A tyrosine stands out on this target: it sits in a helix, right after a proline and an aspartate, and offers a binder a broad aromatic face with a polar tip. The target is a DUF5615 domain-containing protein from Ginsengibacter hankyongi, and the binder is a nanobody. Every structure and every binding outcome described here comes from a computer model, not from a measurement.

Target: MIMQTFTIVIDVGVGRVIEEWLSQQGYNIIAISKVNPEMTDYDIIQMANKEDAIIITMDKDFGELVFKTHLPHKGILLLRLDDAVSEEKLSAIQNILPDYLAQIQNHFSVYQNGKLRIRNYTNE

Starting nanobody: EVQLVESGGGLVQAGGSLRLSCAASGSISGINSRGWYRQAPGKQRVVVASITSRGDLFYSNSVKGRFTISRDNAKNTVYLQMNSLKPEDTAVYYCWLTLGAPKLYWGQGTQVTVSS

Predicted complex (target, then binder):
């Protein structure tokens, strides 16, 4: 039996309430707001690859970067939550991560309108 | 603590079928999701099928329509029915489950080899 603990890189704009909740659940957290809030999306992906980490972001530009440049990644969860307050963002994460964490690994996933879409492997 | 016991792997000719089983035991209250991934030599581990506690299903495109995941919650067992097998399906297949969100457990794996 092998056990893995997930590492999550949290992009700027996702919010401290989510960071704190994830930490309380036992995730390894790398908050971009604390490391370097001016990191480019490219640099964030490279750091996440080094840490074998899933990225949580609200920035659509991650999708454009990944799909236009075919940049490898270890999983990206894009939250598309129009004008969401912290409680709505947290609720989305709580609805997604317990059930879909393994499937989000190594995939580009989008949560929008209460629905999670996991894009199949582009490098498969 | 958590034990995952895989069975059902082996050698099969292309076009054939196999059924994998994975029994979970130990401190397994509160399973969030469970499934199968596979890893071919020199390749990245990929999820091929999963089922959530609510019954939501996921299949990779490469296996959709050929593989079926199912579960027996009374036995804490998940199954992978693999039909129309292809040489490209040759890999070590690992069952996995998640508990309490942050932890993924997986077994030692079972070899599936599909000859042409």
């Amino acid at each position: 039996m092998i056990m893995q603990t997930f590492t999550i890189v949290i992009d700027v704009g996702v919010g401290r309430v989510i960071e704190e909740w994830l930490s309380q659940q036992g995730y390894n957290i790398i908050a971009i707001s604390k490391v370097n809030p001016e990191m480019t999306d490219y640099d964030i992906i490279q750091m996440a690859n080094k840490e074998d980490a899933i990225i949580i972001t609200m920035d659509k530009d991650f999708g454009e970067l990944v799909f236009k440049t075919h940049l490898p990644h270890k999983g990206i969860l894009l939250l598309r939550l129009d004008d969401a307050v912290s409680e709505e963002k947290l609720s989305a994460i709580q609805n997604i991560l317990p059930d879909y964490l393994a499937q989000i690994q190594n995939h580009f996933s989008v949560y929008q309108n209460g629905k999670l879409r996991i894009r199949n492997y582009t490098n498969e | 603590e958590v034990q995952l016991v895989e069975s059902g792997g082996g050698l099969v000719q292309a076009g054939g079928s196999l059924r994998l089983s994975c029994a979970a035991s130990g401190s397994i209250s509160g399973i969030n999701s469970r499934g199968w991934y596979r890893q071919a030599p020199g390749k990245q581990r990929v999820v091929v099928a999963s089922i959530t506690s609510r019954g939501d299903l996921f299949y990779s495109n490469s296996v959709k329509g050929r593989f079926t995941i199912s579960r027996d919650n009374a036995k804490n067992t998940v199954y992978l029915q693999m039909n129309s097998l292809k040489p490209e399906d040759t890999a070590v297949y690992y069952c996995w489950l998640t508990l309490g969100a942050p932890k993924l457990y997986w077994g030692q794996g079972t070899q599936v080899t599909v000859s042409s």

Residues are numbered straight along each chain, so the nanobody numbers follow no antibody scheme. The tyrosine is the target's Y100, with P98 and D99 before it and L101, A102 and Q103 after it. Two strands complete the site: one near the target's start (I2, M3, Q4, F6) and one near its end (I118, Y121 to E124). In the starting design, the binder's CDR1 meets P98 and D99, CDR2 reaches Y100, Q103 and I118, and CDR3 lies along the first strand, where L104 and W106 make backbone-to-backbone hydrogen bonds with Q4 and I2. Each step below edits the working design, the best one so far.

The first step is Y to L at position 105, in CDR3. In the Y105L variant, predicted recognition of the target is equal to that of the starting design, which stays the working design. Y105 rests against the target's M1 and M3, and L105 does the same. Both side chains offer these methionines a hydrophobic surface, which probably explains the tie.

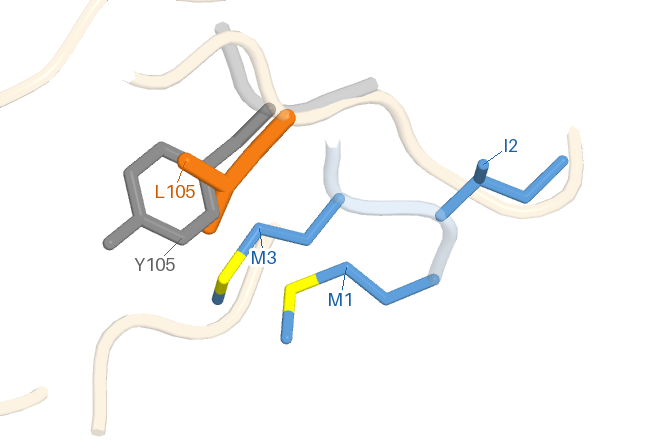
Y to L at position 105 of the binder, with the old side chain in gray, the new one in orange and the target's M1, I2 and M3 in blue. Dashes in these pictures mark polar contacts in a single prediction; the description keeps to bonds found in a majority of the models.

The next step combines N to G at position 32 and S to R at position 33, both in CDR1, with R to K at position 54 in CDR2. Together they are a large loss for predicted binding, and the working design stays. Before the edits, N32 touches P98 and S33 hydrogen-bonds to the backbone of D99, while R54 only grazes D99. The model finds no dependable placement for the variant, so there are no new contacts to read and no way to say which edit does the damage.

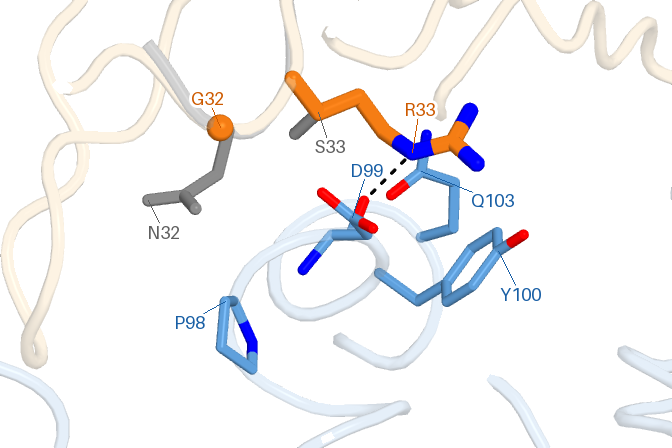
N to G at position 32 and S to R at position 33, near the target's P98, D99, Y100 and Q103.

Then comes F to M at position 58, in CDR2. The F58M variant shows improved predicted binding to the target and becomes the working design. F58 touches only I118, whereas M58 also reaches Y100, Q103 and Y121. Methionine's long, flexible, hydrophobic chain plausibly suits this mixed pocket better. Nearby, the binder's P102 trades Q25 for F6.

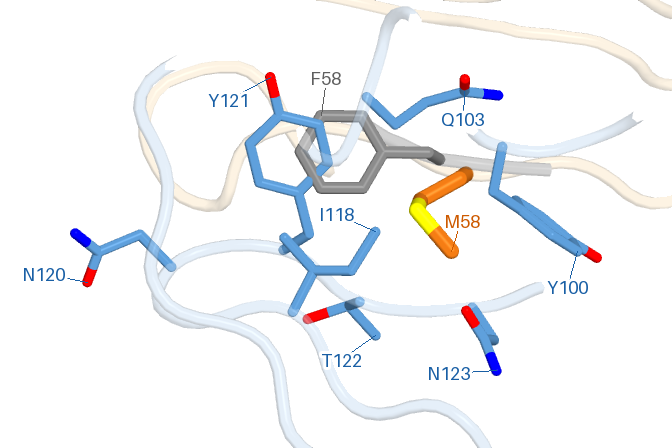
F to M at position 58, surrounded by the target's Y100, Q103, I118, N120, Y121, T122 and N123.

Two edits follow: S to N at position 33 in CDR1 and K to L at position 103 in CDR3. The variant's predicted grip on the target is looser than before, so M58 stays in a working design that is otherwise unchanged. N33 keeps the hydrogen bond to D99's backbone and adds one to Q103, while L103 settles against M3 and T5, which K103 hardly met. These contacts look richer, so they don't explain the loss, and the two edits cannot be separated.

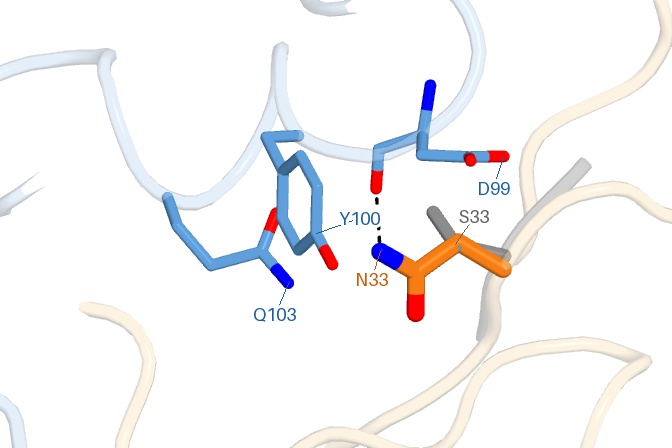
S to N at position 33, beside the target's D99, Y100 and Q103.

At position 104, in CDR3, the edit is L to D. With L104D, predicted binding comes out far weaker than for the working design, which is kept. L104 bonds backbone to backbone with Q4 and lays its side chain against F6. The variant has no reliable modelled placement. A charged aspartate is a poor partner for an aromatic ring like F6, and that is the likely reason.

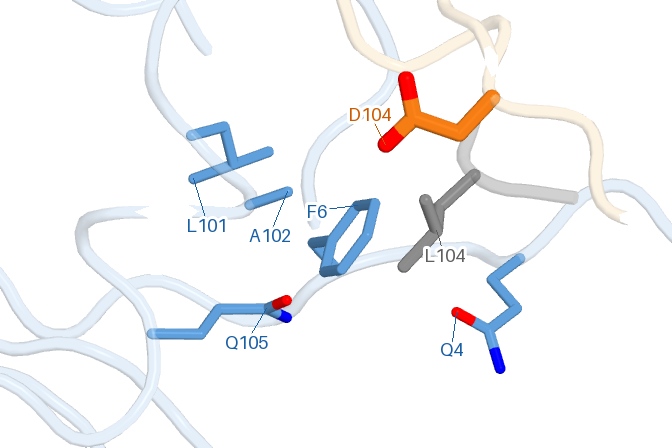
L to D at position 104, near the target's Q4, F6, L101, A102 and Q105.

Next to be edited is position 102, also in CDR3, from P to N. In the P102N variant, predicted recognition is about equal to that of the working design, which stays as it was. P102 leans on F6, G26 and Y27. N102 keeps Y27, gives up F6 and hydrogen-bonds to the backbone of Q25 and G26. Polar contacts seem to replace hydrophobic ones at no net cost.

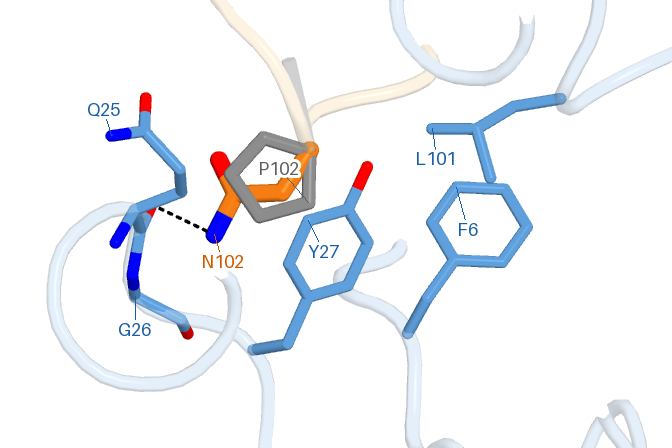
P to N at position 102, with the target's F6, Q25, G26, Y27 and L101.

P to N at position 102 returns in the next step, joined by two CDR2 edits, M to L at position 58 and Y to W at position 59. The trio is a gain for predicted binding, and all three edits are carried forward. L58 keeps Q103, I118 and Y121 and exchanges Y100 for N123. W59 holds the same contacts as Y59, a backbone pairing with T122 and packing against E124. N102 alone made no difference, so the gain probably depends on the CDR2 edits, though neither is tested by itself.

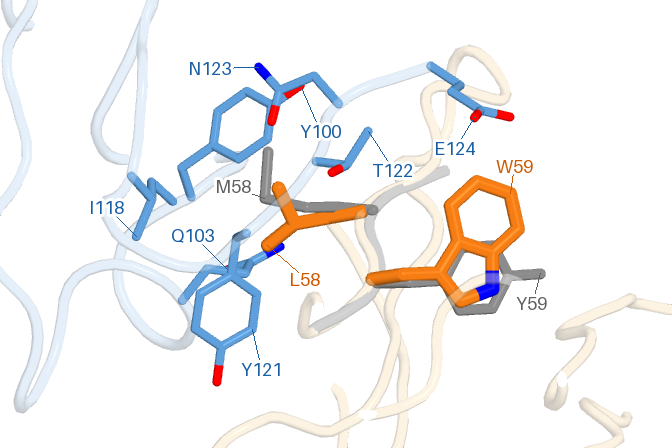
M to L at position 58 and Y to W at position 59, near the target's Y100, Q103, I118 and Y121 to E124.

A to D at position 101, in CDR3, is tried alone. The A101D variant shows essentially unchanged predicted binding, and the working design keeps A101. That alanine touches Q25 and Y27 and makes a backbone hydrogen bond to Y27; D101 loses nearly all of this. Elsewhere R45 gains a hydrogen bond to Q4 and D56 one to Y100, which may make up the difference.

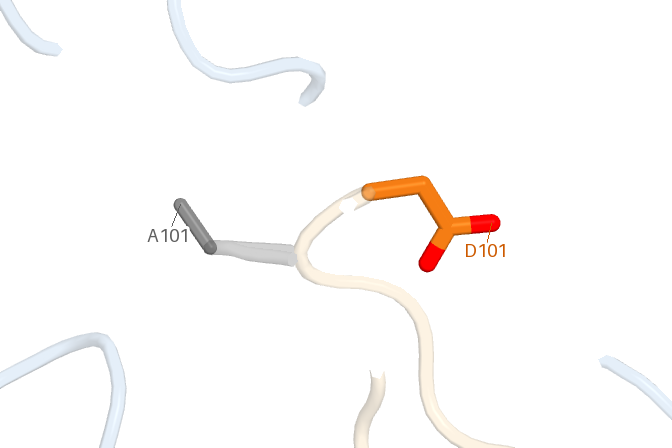
A to D at position 101, with the old binder laid onto the new pose and no target residue close enough to be drawn.

Position 104 is edited again, this time from L to R. The L104R variant's predicted grip is far looser than before, and L104 stays. It had been touching Q4 and F6, and once more the variant has no trustworthy placement. A positive charge seems to suit this hydrophobic contact no better than a negative one.

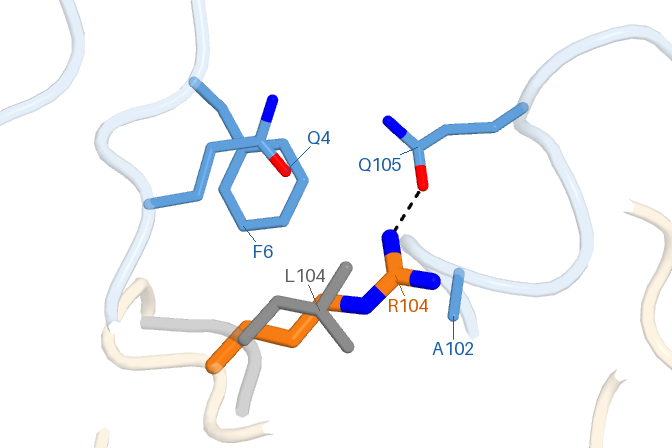
L to R at position 104, near the target's Q4, F6, A102 and Q105.

The next variant pairs L to S at position 104 with S to L at position 50, in CDR2. With both edits, predicted binding comes out far weaker, and the working design is unchanged. S50 hydrogen-bonds to Q103, and L104 covers F6. Serine is small and polar, so it offers F6 little, but S50L may contribute too, and the unsettled model cannot divide the blame.

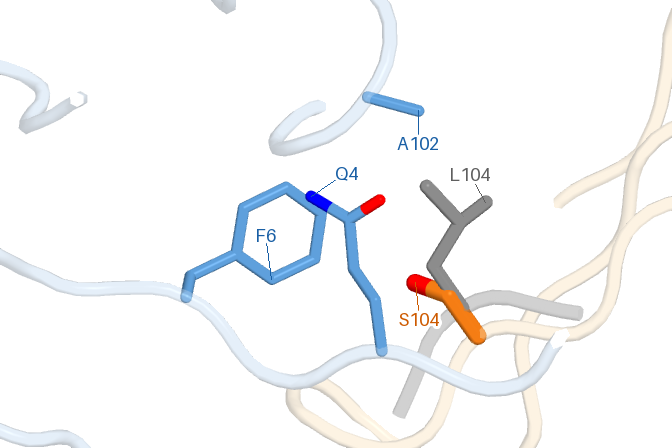
L to S at position 104, with the variant laid onto the earlier design's pose near the target's Q4, F6 and A102.

S to M at position 33, in CDR1, is a single edit. In the S33M variant, predicted recognition is far poorer than in the working design, which keeps S33. The hydrogen bond from S33 to D99's backbone disappears, and M33 finds no lasting partner on the target. Methionine lacks serine's hydroxyl, a plausible cause. The neighboring R34 gains a salt bridge with D99, but R54 loses its own.

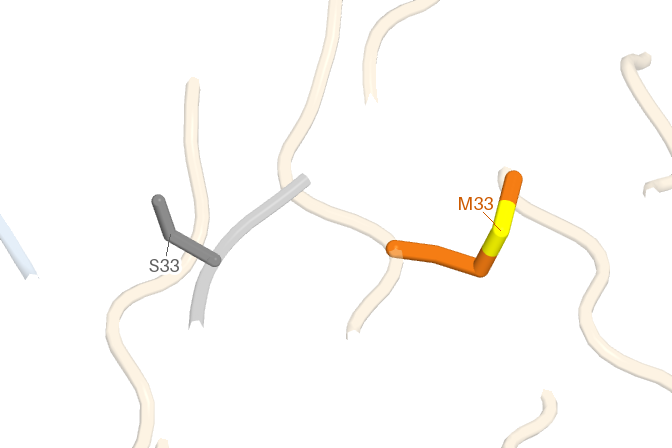
S to M at position 33, with the old binder laid onto the new pose and no target residue close enough to be drawn.

Three CDR2 edits come together next: S to D at position 50, T to V at position 52 and L to F at position 58. They are a severe loss for predicted binding, and none is kept. D50 still hydrogen-bonds to Q103 and adds Y121, V52 keeps D99 and Y100, and F58 adds Y100 to everything L58 touched. Among the losses are V47's backbone hydrogen bond to Y121 and Q44's contact with N106. The local contacts don't account for so large a drop, and no single edit can be blamed.

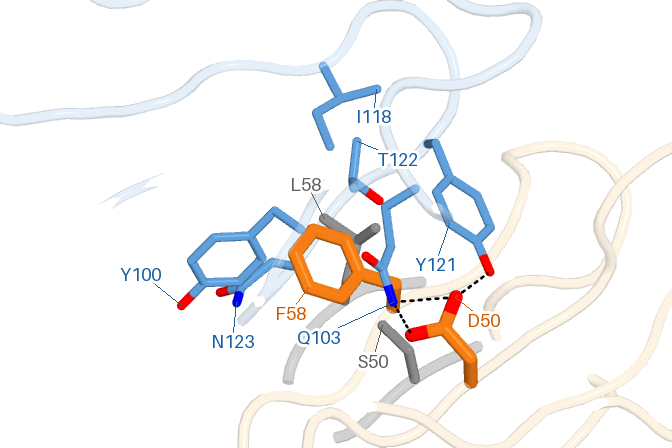
S to D at position 50 and L to F at position 58, near the target's Y100, Q103, I118 and Y121 to N123.

Now L to Y is tried at position 104. The L104Y variant shows greatly reduced predicted binding, so leucine remains. Y104 keeps the backbone pairing with Q4 and the contact with F6, and even reaches A102. Tyrosine is bulkier and carries a polar hydroxyl, so it may simply fit this spot less well. N61 also loses a hydrogen bond to N120's backbone.

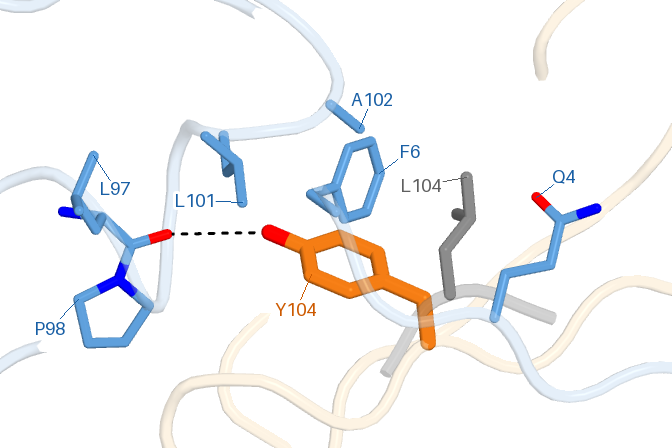
L to Y at position 104, with the target's Q4, F6, L97, P98, L101 and A102.

Back in CDR1, the edit is N to R at position 32. The N32R variant's predicted grip is tighter than before, and R32 joins the working design. N32 touches only P98; R32 keeps that contact and forms a salt bridge with D99. Opposite charges attract, which likely helps here.

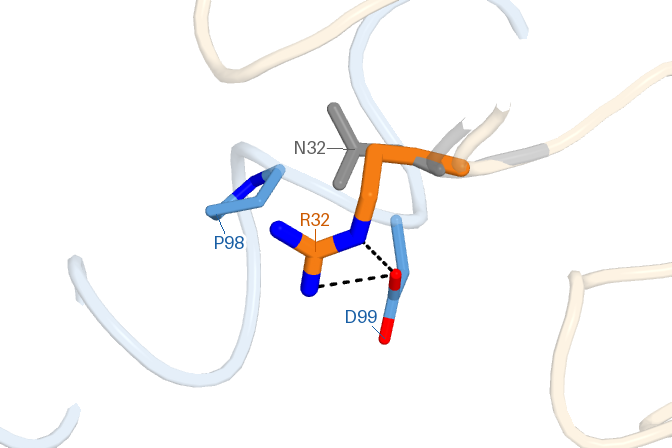
N to R at position 32, beside the target's P98 and D99.

The following step edits D to V at position 56 and L to M at position 57, both in CDR2, along with A to S at position 101 in CDR3. With these three, predicted binding comes out far weaker, and the working design stands. V56 keeps the same faint contacts as D56, and M57 keeps the backbone pairing with E124. S101 retains the backbone hydrogen bond to Y27 but swaps Q25 for P98. L58 loses Q103 and I118, which may matter, but the cause cannot be pinned to one edit.

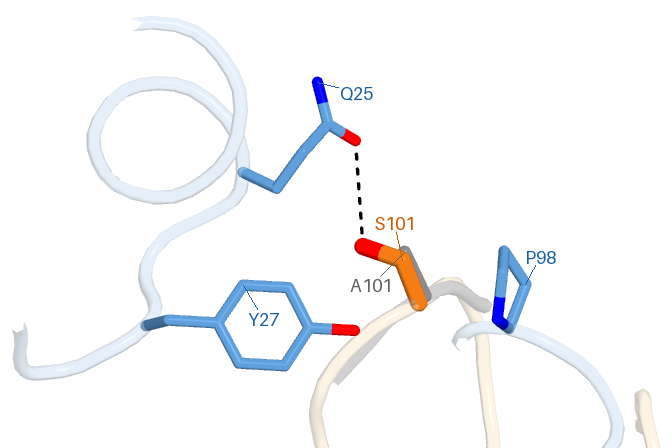
A to S at position 101, near the target's Q25, Y27 and P98.

Two more CDR2 edits arrive as a pair, R to K at position 54 and L to P at position 58. In this variant, predicted recognition is far poorer than in the working design, which is retained. K54 keeps the salt bridge with D99. P58 has only slight contact with the target where L58 had several firm neighbors, and L57 loses its backbone pairing with E124. The shorter, rigid proline is the likelier culprit, though the pair leaves that unproven.

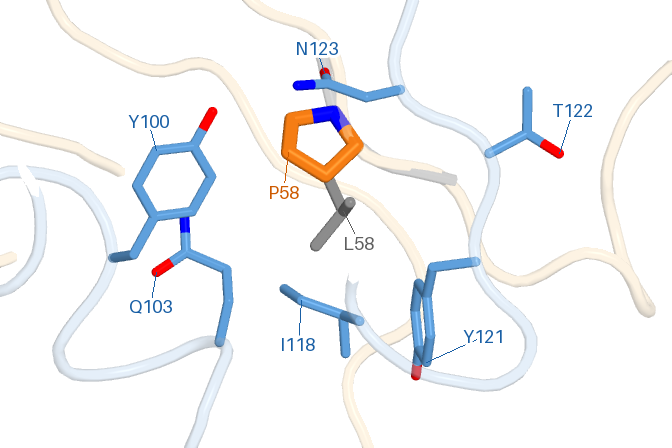
L to P at position 58, near the target's Y100, Q103, I118 and Y121 to N123.

N to D at position 102, in CDR3, comes next. N102D is a loss for predicted binding, so N102 stays. N102 hydrogen-bonds to Q25's backbone and rests on Y27. D102 keeps Y27 and touches G26, but the hydrogen bond is gone. The added negative charge may be what this spot tolerates poorly.

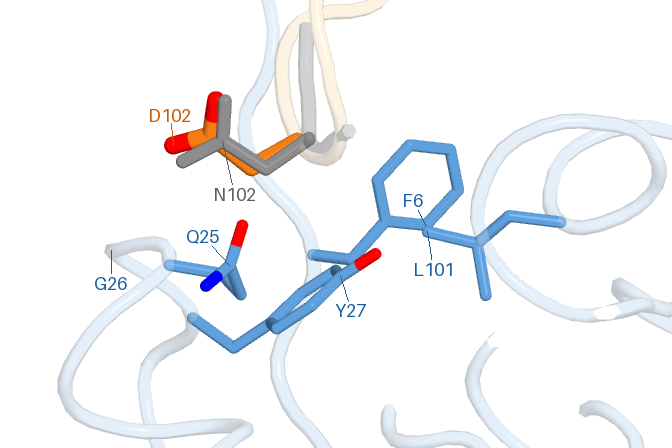
N to D at position 102, with the target's F6, Q25, G26, Y27 and L101.

T to M at position 98 is then combined with A to D at position 101, both in CDR3. The variant shows improved predicted binding and becomes the working design. T98 has only passing contact with P98 and A102, whereas M98 settles against F6 and L101. D101 makes no lasting contact. Since A101D alone was neutral in an earlier background, the hydrophobic reach of M98 is the likelier source of the gain. It comes even though R32 loses its salt bridge with D99.

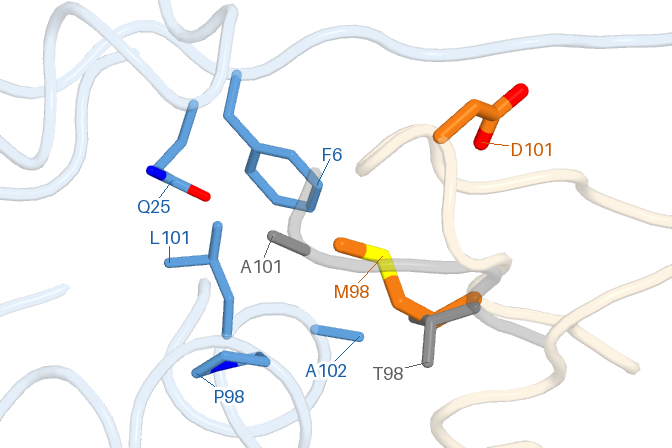
T to M at position 98 and A to D at position 101, near the target's F6, Q25, P98, L101 and A102.

This last variant is the best design overall, and its predicted binding is far stronger than that of the starting nanobody. It carries R32, L58, W59, M98, D101 and N102.

Final nanobody: EVQLVESGGGLVQAGGSLRLSCAASGSISGIRSRGWYRQAPGKQRVVVASITSRGDLLWSNSVKGRFTISRDNAKNTVYLQMNSLKPEDTAVYYCWLMLGDNKLYWGQGTQVTVSS

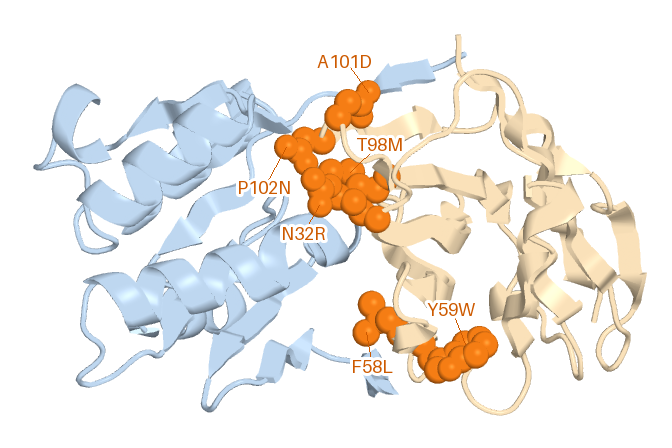
The whole final complex, with the target in pale blue, the binder in pale orange and the side chains that differ from the start as orange spheres.

What does this target want from a binder? The predictions favor a hydrophobic contact on F6 above all. Leucine at position 104 is the clearest case: aspartate, arginine and tyrosine each fail badly there alone, and serine fails alongside another edit. Methionine at position 98 probably strengthens the same patch.

In CDR2, position 58 favors a flexible hydrophobic side chain among Q103, I118 and Y121. Methionine beats phenylalanine in a direct test, and leucine does well in company. Proline is best avoided, with some doubt because it was tried only in a pair. Around it, backbone pairings from L57 to E124 and W59 to T122 hold the target's last strand.

In CDR1, small, polar serine at position 33 is worth keeping for D99's backbone. Methionine is clearly worse, and arginine and asparagine appear only in losing combinations. Position 32 favors arginine, although its salt bridge with D99 is absent from the final model, where it touches only P98.

At position 102, asparagine and proline are about equally good and aspartate is worse. Position 101 accepts aspartate, and position 105 takes tyrosine or leucine. S50, which hydrogen-bonds to Q103, is prudent to leave alone, since both edits there came in groups that lost badly.